# Fitting a nanobody to an acidic helical surface

A surface that mixes exposed hydrophobic side chains with carboxylates poses two chemical problems at once. A binder must cover the nonpolar groups closely, and it must offer a polar partner to any charge that it shields from water. Our target, a carrier domain-containing protein from Pseudomonadota, presents such a surface across its helices and loops. All structures and binding outcomes here are a computer model's predictions, not measurements.

Target sequence: MDISEITERTQKVLGEVGALGVAIETVGENDDLYEAGLTSRASVNVMLALEDEFDIEFPDDMLNRHMFQSISSIRDGISTILEEDS

Starting nanobody (VHH): QVQLQESGGGLVQAGGSLRLSCAASGNTSLIYSTGWYRQAPGKERELVASISRRGRTNYADSVKGRFTISRDNAKNTVYLQMNSLKPEDTAVYYCAAELLDVDGYGDSLLSGYQYWGQGTQVTVSS

This is the structural model for those sequences.
Amino acid sequence: MDISEITERTQKVLGEVGALGVAIETVGENDDLYEAGLTSRASVNVMLALEDEFDIEFPDDMLNRHMFQSISSIRDGISTILEEDS
Amino acid sequence: QVQLQESGGGLVQAGGSLRLSCAASGNTSLIYSTGWYRQAPGKERELVASISRRGRTNYADSVKGRFTISRDNAKNTVYLQMNSLKPEDTAVYYCAAELLDVDGYGDSLLSGYQYWGQGTQVTVSS
């Protein structure tokens, strides 16, 4: 799965579950998601939805605020997991 | 809030089998992982096996190949199948669950706190 597809599916989940209050298309890939409106509760829901979307399990050391700070940080974390599973 | 209730402990001869059950109630949708721990008198509590929300399992080296952790989501129950039991498996076995942190108390998405059952005694005679 290439980086572009991971990014698009991550944006889809954030738009559906992230409760950001803005259209996900207006959020840059490196923008701080918490400043864009992501709450602690929403970040947990996004994490769970991403696990379902990509059929992955985030390792415990990725389950932190830094990992979920931007679209790019989420994308890179998922890419790492998918490559390790292959 | 989550409550855990263990069952299935008892006395068994070496080489025998037992199956432990951990029934969860309350806010079970927040459970991210469930584990079995054991503690013999005078020893530190140790992880025996764990199972994540998505089914990833982990085992202590001392029980690999003999114990199997599993989950029935419809019953909110986690099981520990213990085969080929040895006297050194004698301990109180505890079920514990770690919950997701939806309130943002720290940097982690995990609560860092475990909810514990009261424990069930397993005694393996030689």
């Amino acid at each position: 799965m290439d980086i572009s597809e991971i990014t698009e599916r991550t944006q889809k989940v954030l738009g559906e579950v992230g409760a950001l209050g803005v259209a996900i298309e207006t959020v840059g890939e490196n923008d701080d998601l918490y400043e864009a409106g992501l709450t602690s509760r929403a970040s947990v829901n996004v994490m769970l939805a991403l696990e379902d979307e990509f059929d992955i399990e985030f390792p415990d050391d990725m389950l932190n605020r830094h990992m979920f700070q931007s679209i790019s940080s989420i994308r890179d974390g998922i890419s790492t997991i998918l490559e390790e599973d292959s | 809030q989550v409550q855990l209730q263990e069952s299935g402990g008892g006395l068994v001869q070496a080489g025998g089998s037992l199956r432990l059950s951990c029934a969860a109630s309350g806010n079970t949708s927040l459970i991210y992982s469930t584990g079995w721990y054991r503690q013999a008198p005078g020893k530190e509590r140790e992880l025996v096996a764990s199972i994540s929300r998505r089914g990833r399992t982990n085992y202590a080296d001392s029980v690999k190949g003999r114990f199997t952790i599993s989950r029935d989501n419809a019953k909110n129950t986690v099981y520990l199948q213990m085969n080929s039991l040895k006297p050194e498996d004698t301990a109180v076995y505890y079920c514990a669950a770690e919950l997701l942190d939806v309130d943002g108390y720290g940097d982690s998405l995990l609560s860092g706190y475990q909810y514990w059952g009261q424990g069930t005694q397993v005694t393996v005679s030689s």

Numbering runs sequentially along each chain, without an antibody scheme.

At the start, the binder's CDR1 sets Y32 against target M47 and L63, while CDR2 faces the acidic target residues E51, D52, D55 and E57. CDR3 covers target V44, M47, L48, L63 and F68, and pairs its backbone with that of target R41, L63 and R65. Each step makes one mutation in the current lead, meaning the best design so far.

## Step 1: S to R at position 33

Binder S33, in CDR1, has no stable contact with the target. With arginine here, the design scores above the starting nanobody and becomes the current lead.

R33 forms a salt bridge with target D60. Binder Y32 also gains contact with target L48, while binder R54 and L110 stop resting against target E57 and D60, respectively. The likely benefit is a long, positive side chain reaching a carboxylate that serine cannot.

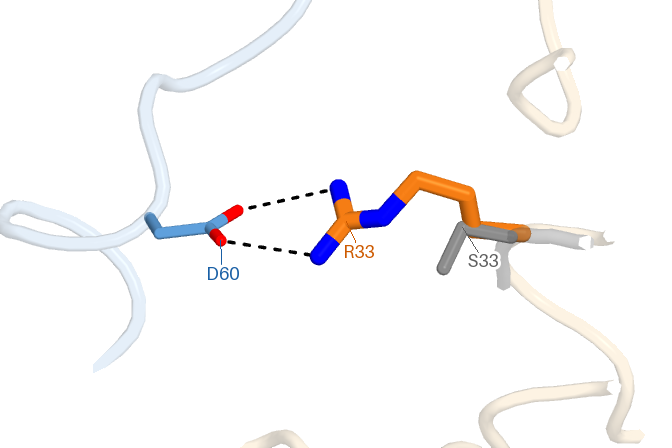
S to R at position 33 beside target D60, with the old side chain in gray, the new one in orange and the target in blue. These views use one predicted model apiece and draw its polar contacts as dashes; the description keeps to bonds found in a majority of the models.

## Step 2: L to Y at position 110

In CDR3, binder L110 lies against target L63. The tyrosine variant scores below the current lead, so leucine stays.

Y110 still touches L63, and binder S108 and L109 add contacts with target R65. These contacts do not explain the decline, though a rigid ring may fit less comfortably than leucine.

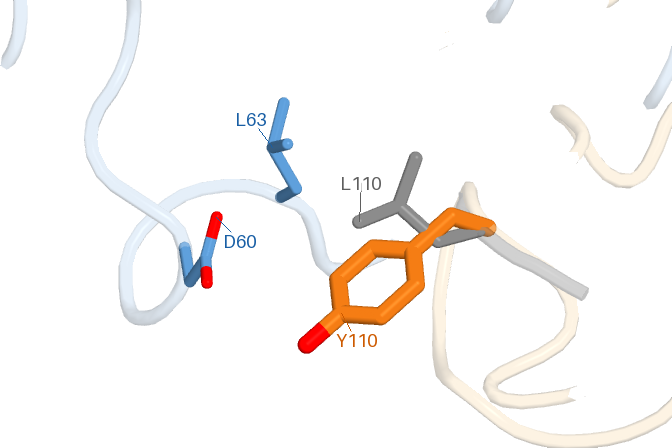
L to Y at position 110, with target D60 and L63.

## Step 3: S to L at position 52

Binder S52, in CDR2, hydrogen-bonds to target E57. Leucine puts the design below the current lead and is dropped.

L52 touches E57 but has no hydroxyl to offer it. Nearby salt bridges shift: binder R33 gains one with target E57 and binder R56 with target D55, while binder R54 loses target D52. Placing a hydrocarbon against a carboxylate probably costs more than the new pairings return.

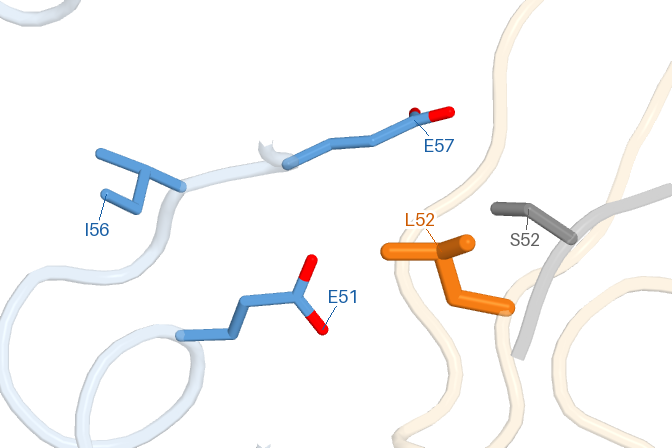
S to L at position 52, with target E51, I56 and E57.

## Step 4: R to S at position 53

In the current lead, R53 of CDR2 leans on target L48 and forms salt bridges with target E51 and D52. Shortened to serine, it yields a design that scores below the lead, and arginine is retained.

S53 only grazes L48, and both bridges vanish. Arginine seems suited to this boundary because its aliphatic stem covers a hydrophobic residue while its tip meets the acids.

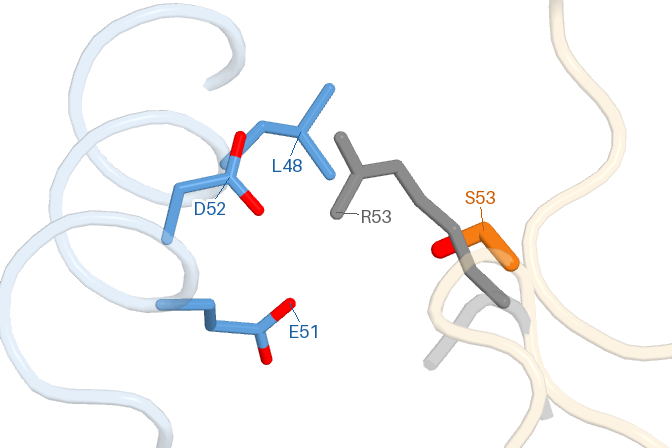
R to S at position 53, with target L48, E51 and D52.

## Step 5: R to Q at position 56

Binder R56, also in CDR2, rests against target E57 without a salt bridge. Glutamine scores about level with the current lead, which remains unchanged.

Q56 makes the same contact. The positive charge apparently contributes little here, a reminder that an arginine beside an acid need not form a useful ion pair.

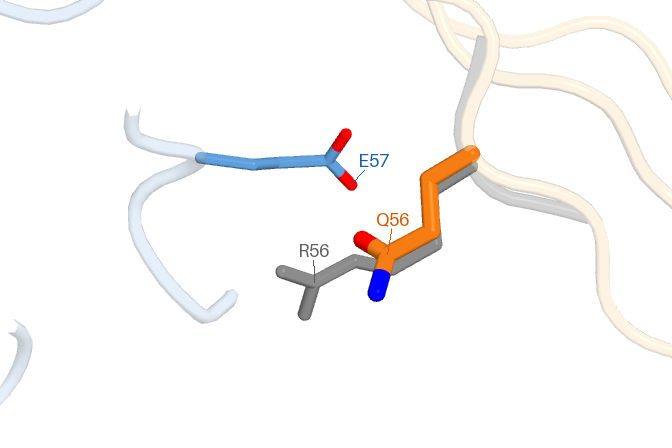
R to Q at position 56, with target E57.

## Step 6: L to F at position 110

Phenylalanine now replaces binder L110, the CDR3 residue touching target L63. This design scores far below the current lead and is set aside.

F110 contacts target D60 and L63, and binder D101 and L109 pick up target R65. However, binder S108 loses its hydrogen bond to the L63 backbone, and L109 leaves target V44. Together with step 2, this suggests that an aromatic ring here disturbs the seating of the loop.

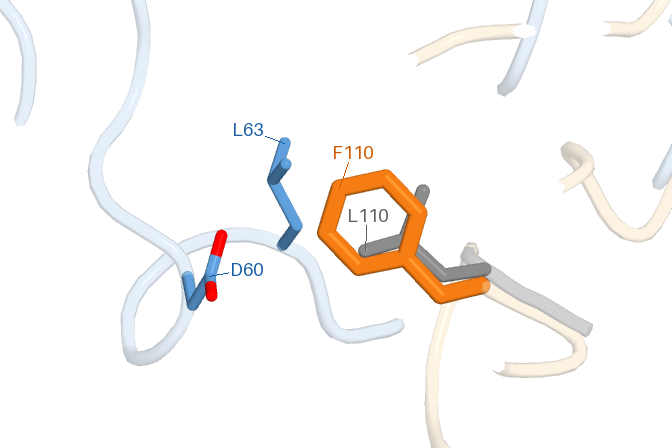
L to F at position 110, with target D60 and L63.

## Step 7: S to I at position 108

Binder S108, in CDR3, hydrogen-bonds to the backbone of target L63. With isoleucine, the design falls far below the current lead, so serine is kept.

I108 touches target S43, V44, L63 and F68, but the serine's hydrogen bond is gone. So are the backbone bonds from binder V102 to target R41 and from binder D107 to target R65. The branched side chain probably pushes CDR3 out of register, and the added nonpolar contact does not compensate.

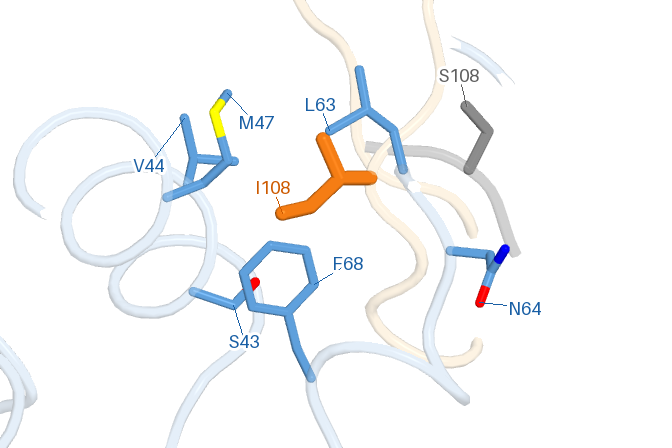
S to I at position 108, with target residues including S43, V44, L63 and F68.

## Step 8: Y to K at position 32

In CDR1, binder Y32 spreads over target M47, L48, E51 and L63 and hydrogen-bonds to E51. Lysine scores below the current lead and is not carried forward.

K32 forms a salt bridge with target E57 but keeps only L63 among the former partners. Although binder L100 now reaches target M47, the new contacts seem a poor exchange for tyrosine's broad ring and hydroxyl.

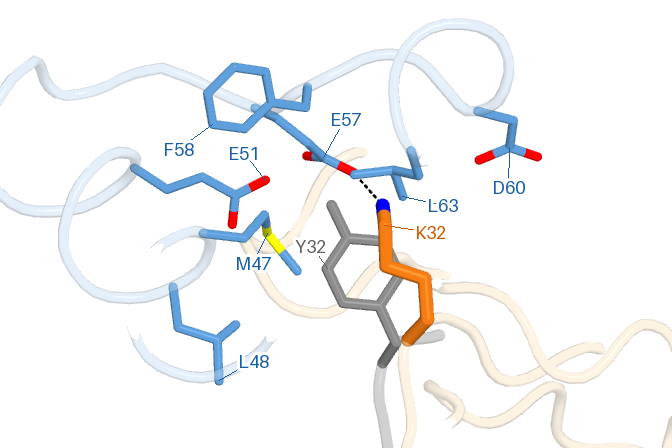
Y to K at position 32, with target residues including M47, E51, E57 and L63.

## Step 9: R to K at position 33

Binder R33 pairs with target D60, and lysine carries the same charge. The mutation scores below the current lead, leaving arginine in place.

K33 also bridges to D60, but binder Y32 loses target L48 and binder R54 regains target E57, as in the starting design. Charge alone therefore seems insufficient. Arginine's flat guanidinium may give better geometry or help position the neighboring tyrosine.

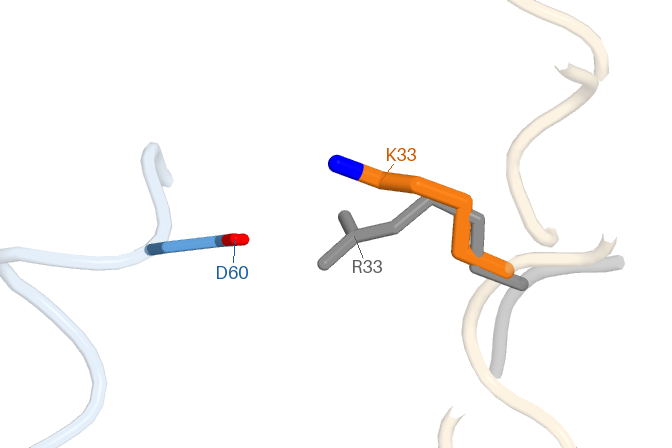
R to K at position 33, with target D60.

## Step 10: Y to M at position 32

Flexible, nonpolar methionine takes the place of binder Y32, whose partners are target M47, L48, E51 and L63. The result scores below the current lead, and tyrosine stays.

M32 touches only L63, and the hydrogen bond to E51 disappears. As with lysine, binder L100 gains target M47 without rescuing the design. Both variants suggest that this site favors a wide ring with a polar tip over a slender chain.

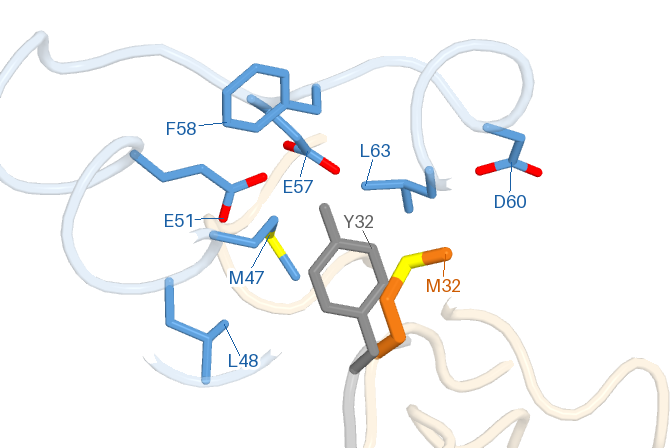
Y to M at position 32, with target residues including M47, L48, E51 and L63.

## Step 11: R to H at position 56

Binder R56, lying against target E57, becomes histidine. The two designs score about the same, and the current lead keeps arginine.

H56 preserves the contact and adds a hydrogen bond to E57. That bond may merely replace one to water. With glutamine also neutral, this position looks tolerant of different polar side chains.

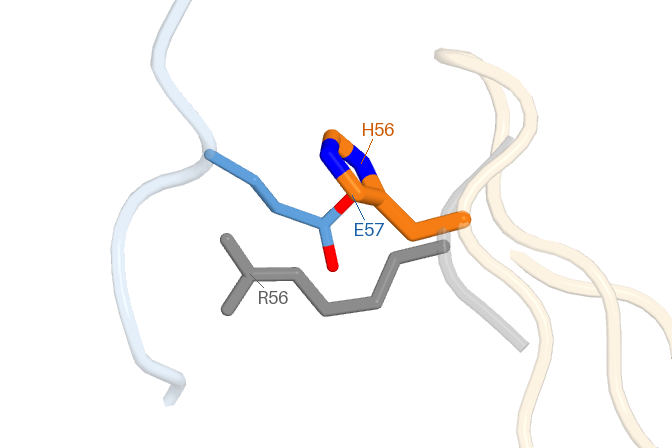
R to H at position 56, with target E57.

## Step 12: G to S at position 104

Binder G104, in CDR3, makes only glancing contact with target S40. Serine scores neither clearly above nor below the current lead, so glycine remains.

S104 gains a backbone hydrogen bond with S40, and no other contacts change. The loop apparently has room for a small side chain here but draws little benefit from it.

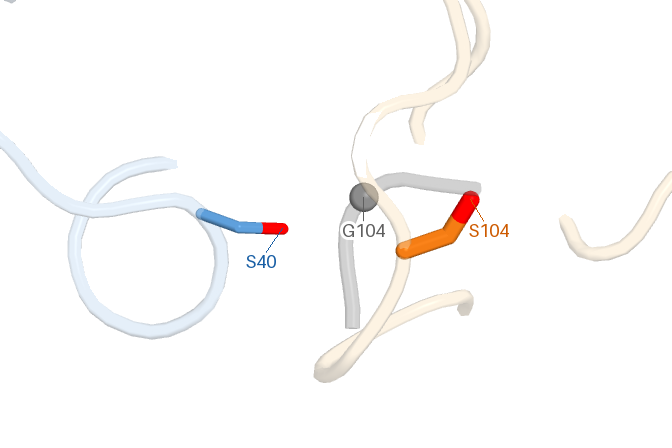
G to S at position 104, with target S40.

## Step 13: R to Y at position 54

Binder R54, in CDR2, forms salt bridges with target D52 and D55 and hydrogen-bonds to the backbone of target E51 and I56. Tyrosine scores far below the current lead and is discarded.

Y54 lies across target L48, E51 and D52 and bonds to the L48 backbone. The salt bridges at this position disappear, and binder S52 loses its bond to target E57, although binder R33 and R56 gain polar contacts. A neutral ring probably cannot satisfy this cluster of carboxylates and carbonyls.

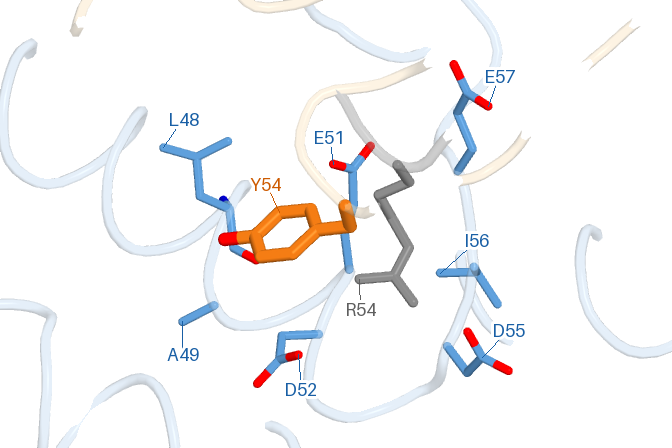
R to Y at position 54, with target residues including L48, E51, D52, D55 and I56.

## Step 14: E to Q at position 98

Binder E98, at the base of CDR3, makes no persistent contact with the target. Glutamine scores above the current lead, and this design, which also carries R33, takes over.

Q98 has no lasting target partner either, so direct contacts do not explain the gain. Removing a negative charge may ease long-range repulsion from the acidic target, or it may help the loop settle.

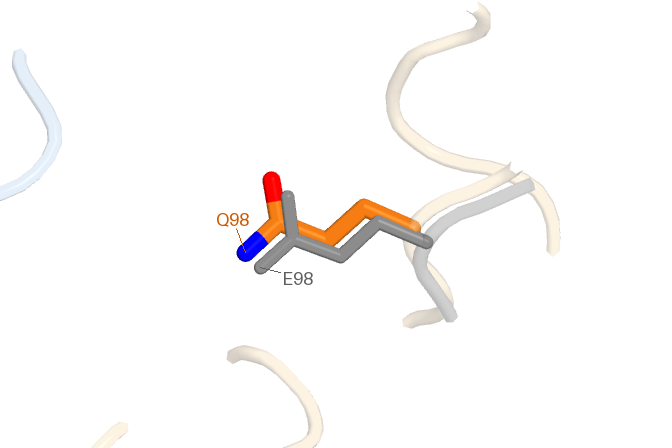
E to Q at position 98, with no target residue close enough to be drawn.

## Step 15: L to R at position 100

Binder L100, in CDR3, covers target V44 and L48. Arginine sends the design far below the current lead, which keeps leucine.

R100 touches the same residues, but binder V102 loses its contacts with target R41 and V44, including the backbone bond to R41. A long, charged side chain over this nonpolar patch probably displaces the adjoining loop. Even on an acidic target, positive charge appears to need a suitable location.

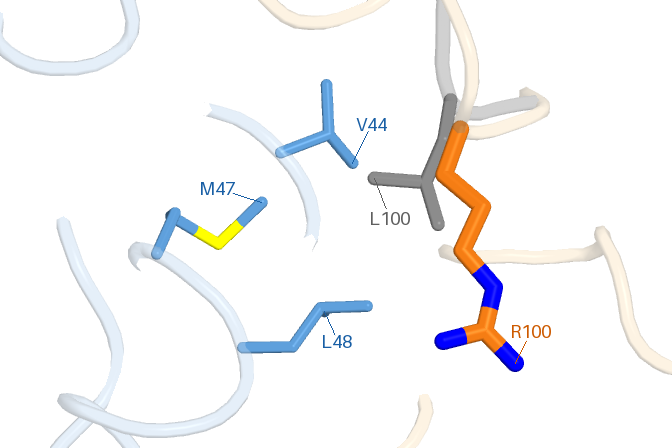
L to R at position 100, with target V44, M47 and L48.

## Step 16: R to H at position 54

In the current lead, binder R54 bridges to target D52 and D55, touches target E51 and bonds to the target I56 backbone. The histidine variant scores below the lead and is not adopted.

H54 hydrogen-bonds to E51 and D52 but reaches neither D55 nor I56, and binder R53 loses its salt bridges. As with tyrosine, the likely shortfall is the loss of arginine's charged, far-reaching tip, since histidine is shorter and mostly neutral.

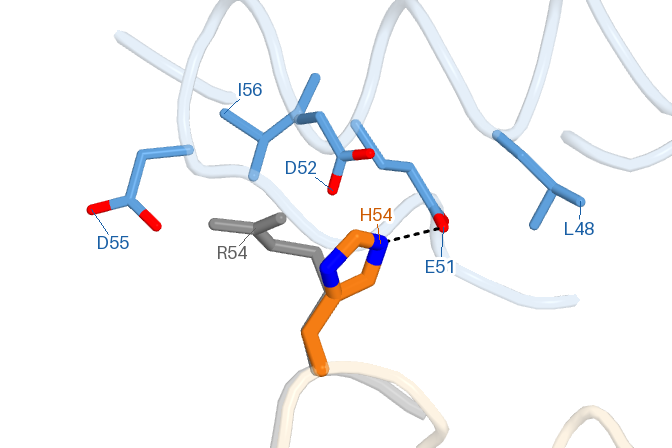
R to H at position 54, with target L48, E51, D52, D55 and I56.

## What this target wants from a binder

The best design combines S to R at position 33 with E to Q at position 98. In predicted binding it scores far above the start, and its interface is modelled with confidence.

Final sequence: QVQLQESGGGLVQAGGSLRLSCAASGNTSLIYRTGWYRQAPGKERELVASISRRGRTNYADSVKGRFTISRDNAKNTVYLQMNSLKPEDTAVYYCAAQLLDVDGYGDSLLSGYQYWGQGTQVTVSS

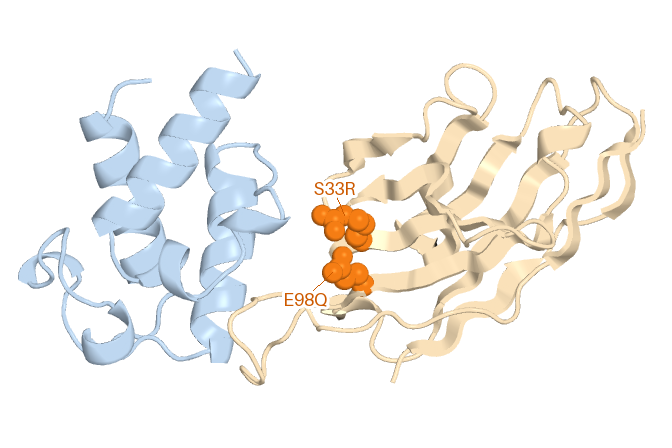
The whole final complex, with the target in pale blue, the binder in pale orange and the side chains that differ from the start as orange spheres.

Along the target's acidic stretch, the predictions favor arginine at binder positions 33, 53 and 54, paired with target D60, E51/D52 and D52/D55, respectively. They also favor a small hydroxyl at binder position 52 for target E57, and neutral glutamine over glutamate at binder position 98.

Over the hydrophobic patch, they favor tyrosine at binder position 32 and leucine at 100 and 110. Binder S108 does better small and polar, next to the backbone bonds made by binder V102, D107 and L109. L109 also covers much of the patch, though no mutation tests it. Binder positions 56 and 104 tolerate the polar replacements tried.

The predictions argue against aromatic rings at binder positions 54 and 110, larger hydrophobic residues at 52 and 108, and arginine at 100. Above all, they disfavor new contacts that come at the cost of established salt bridges or of CDR3's hydrogen bonds to the target backbone.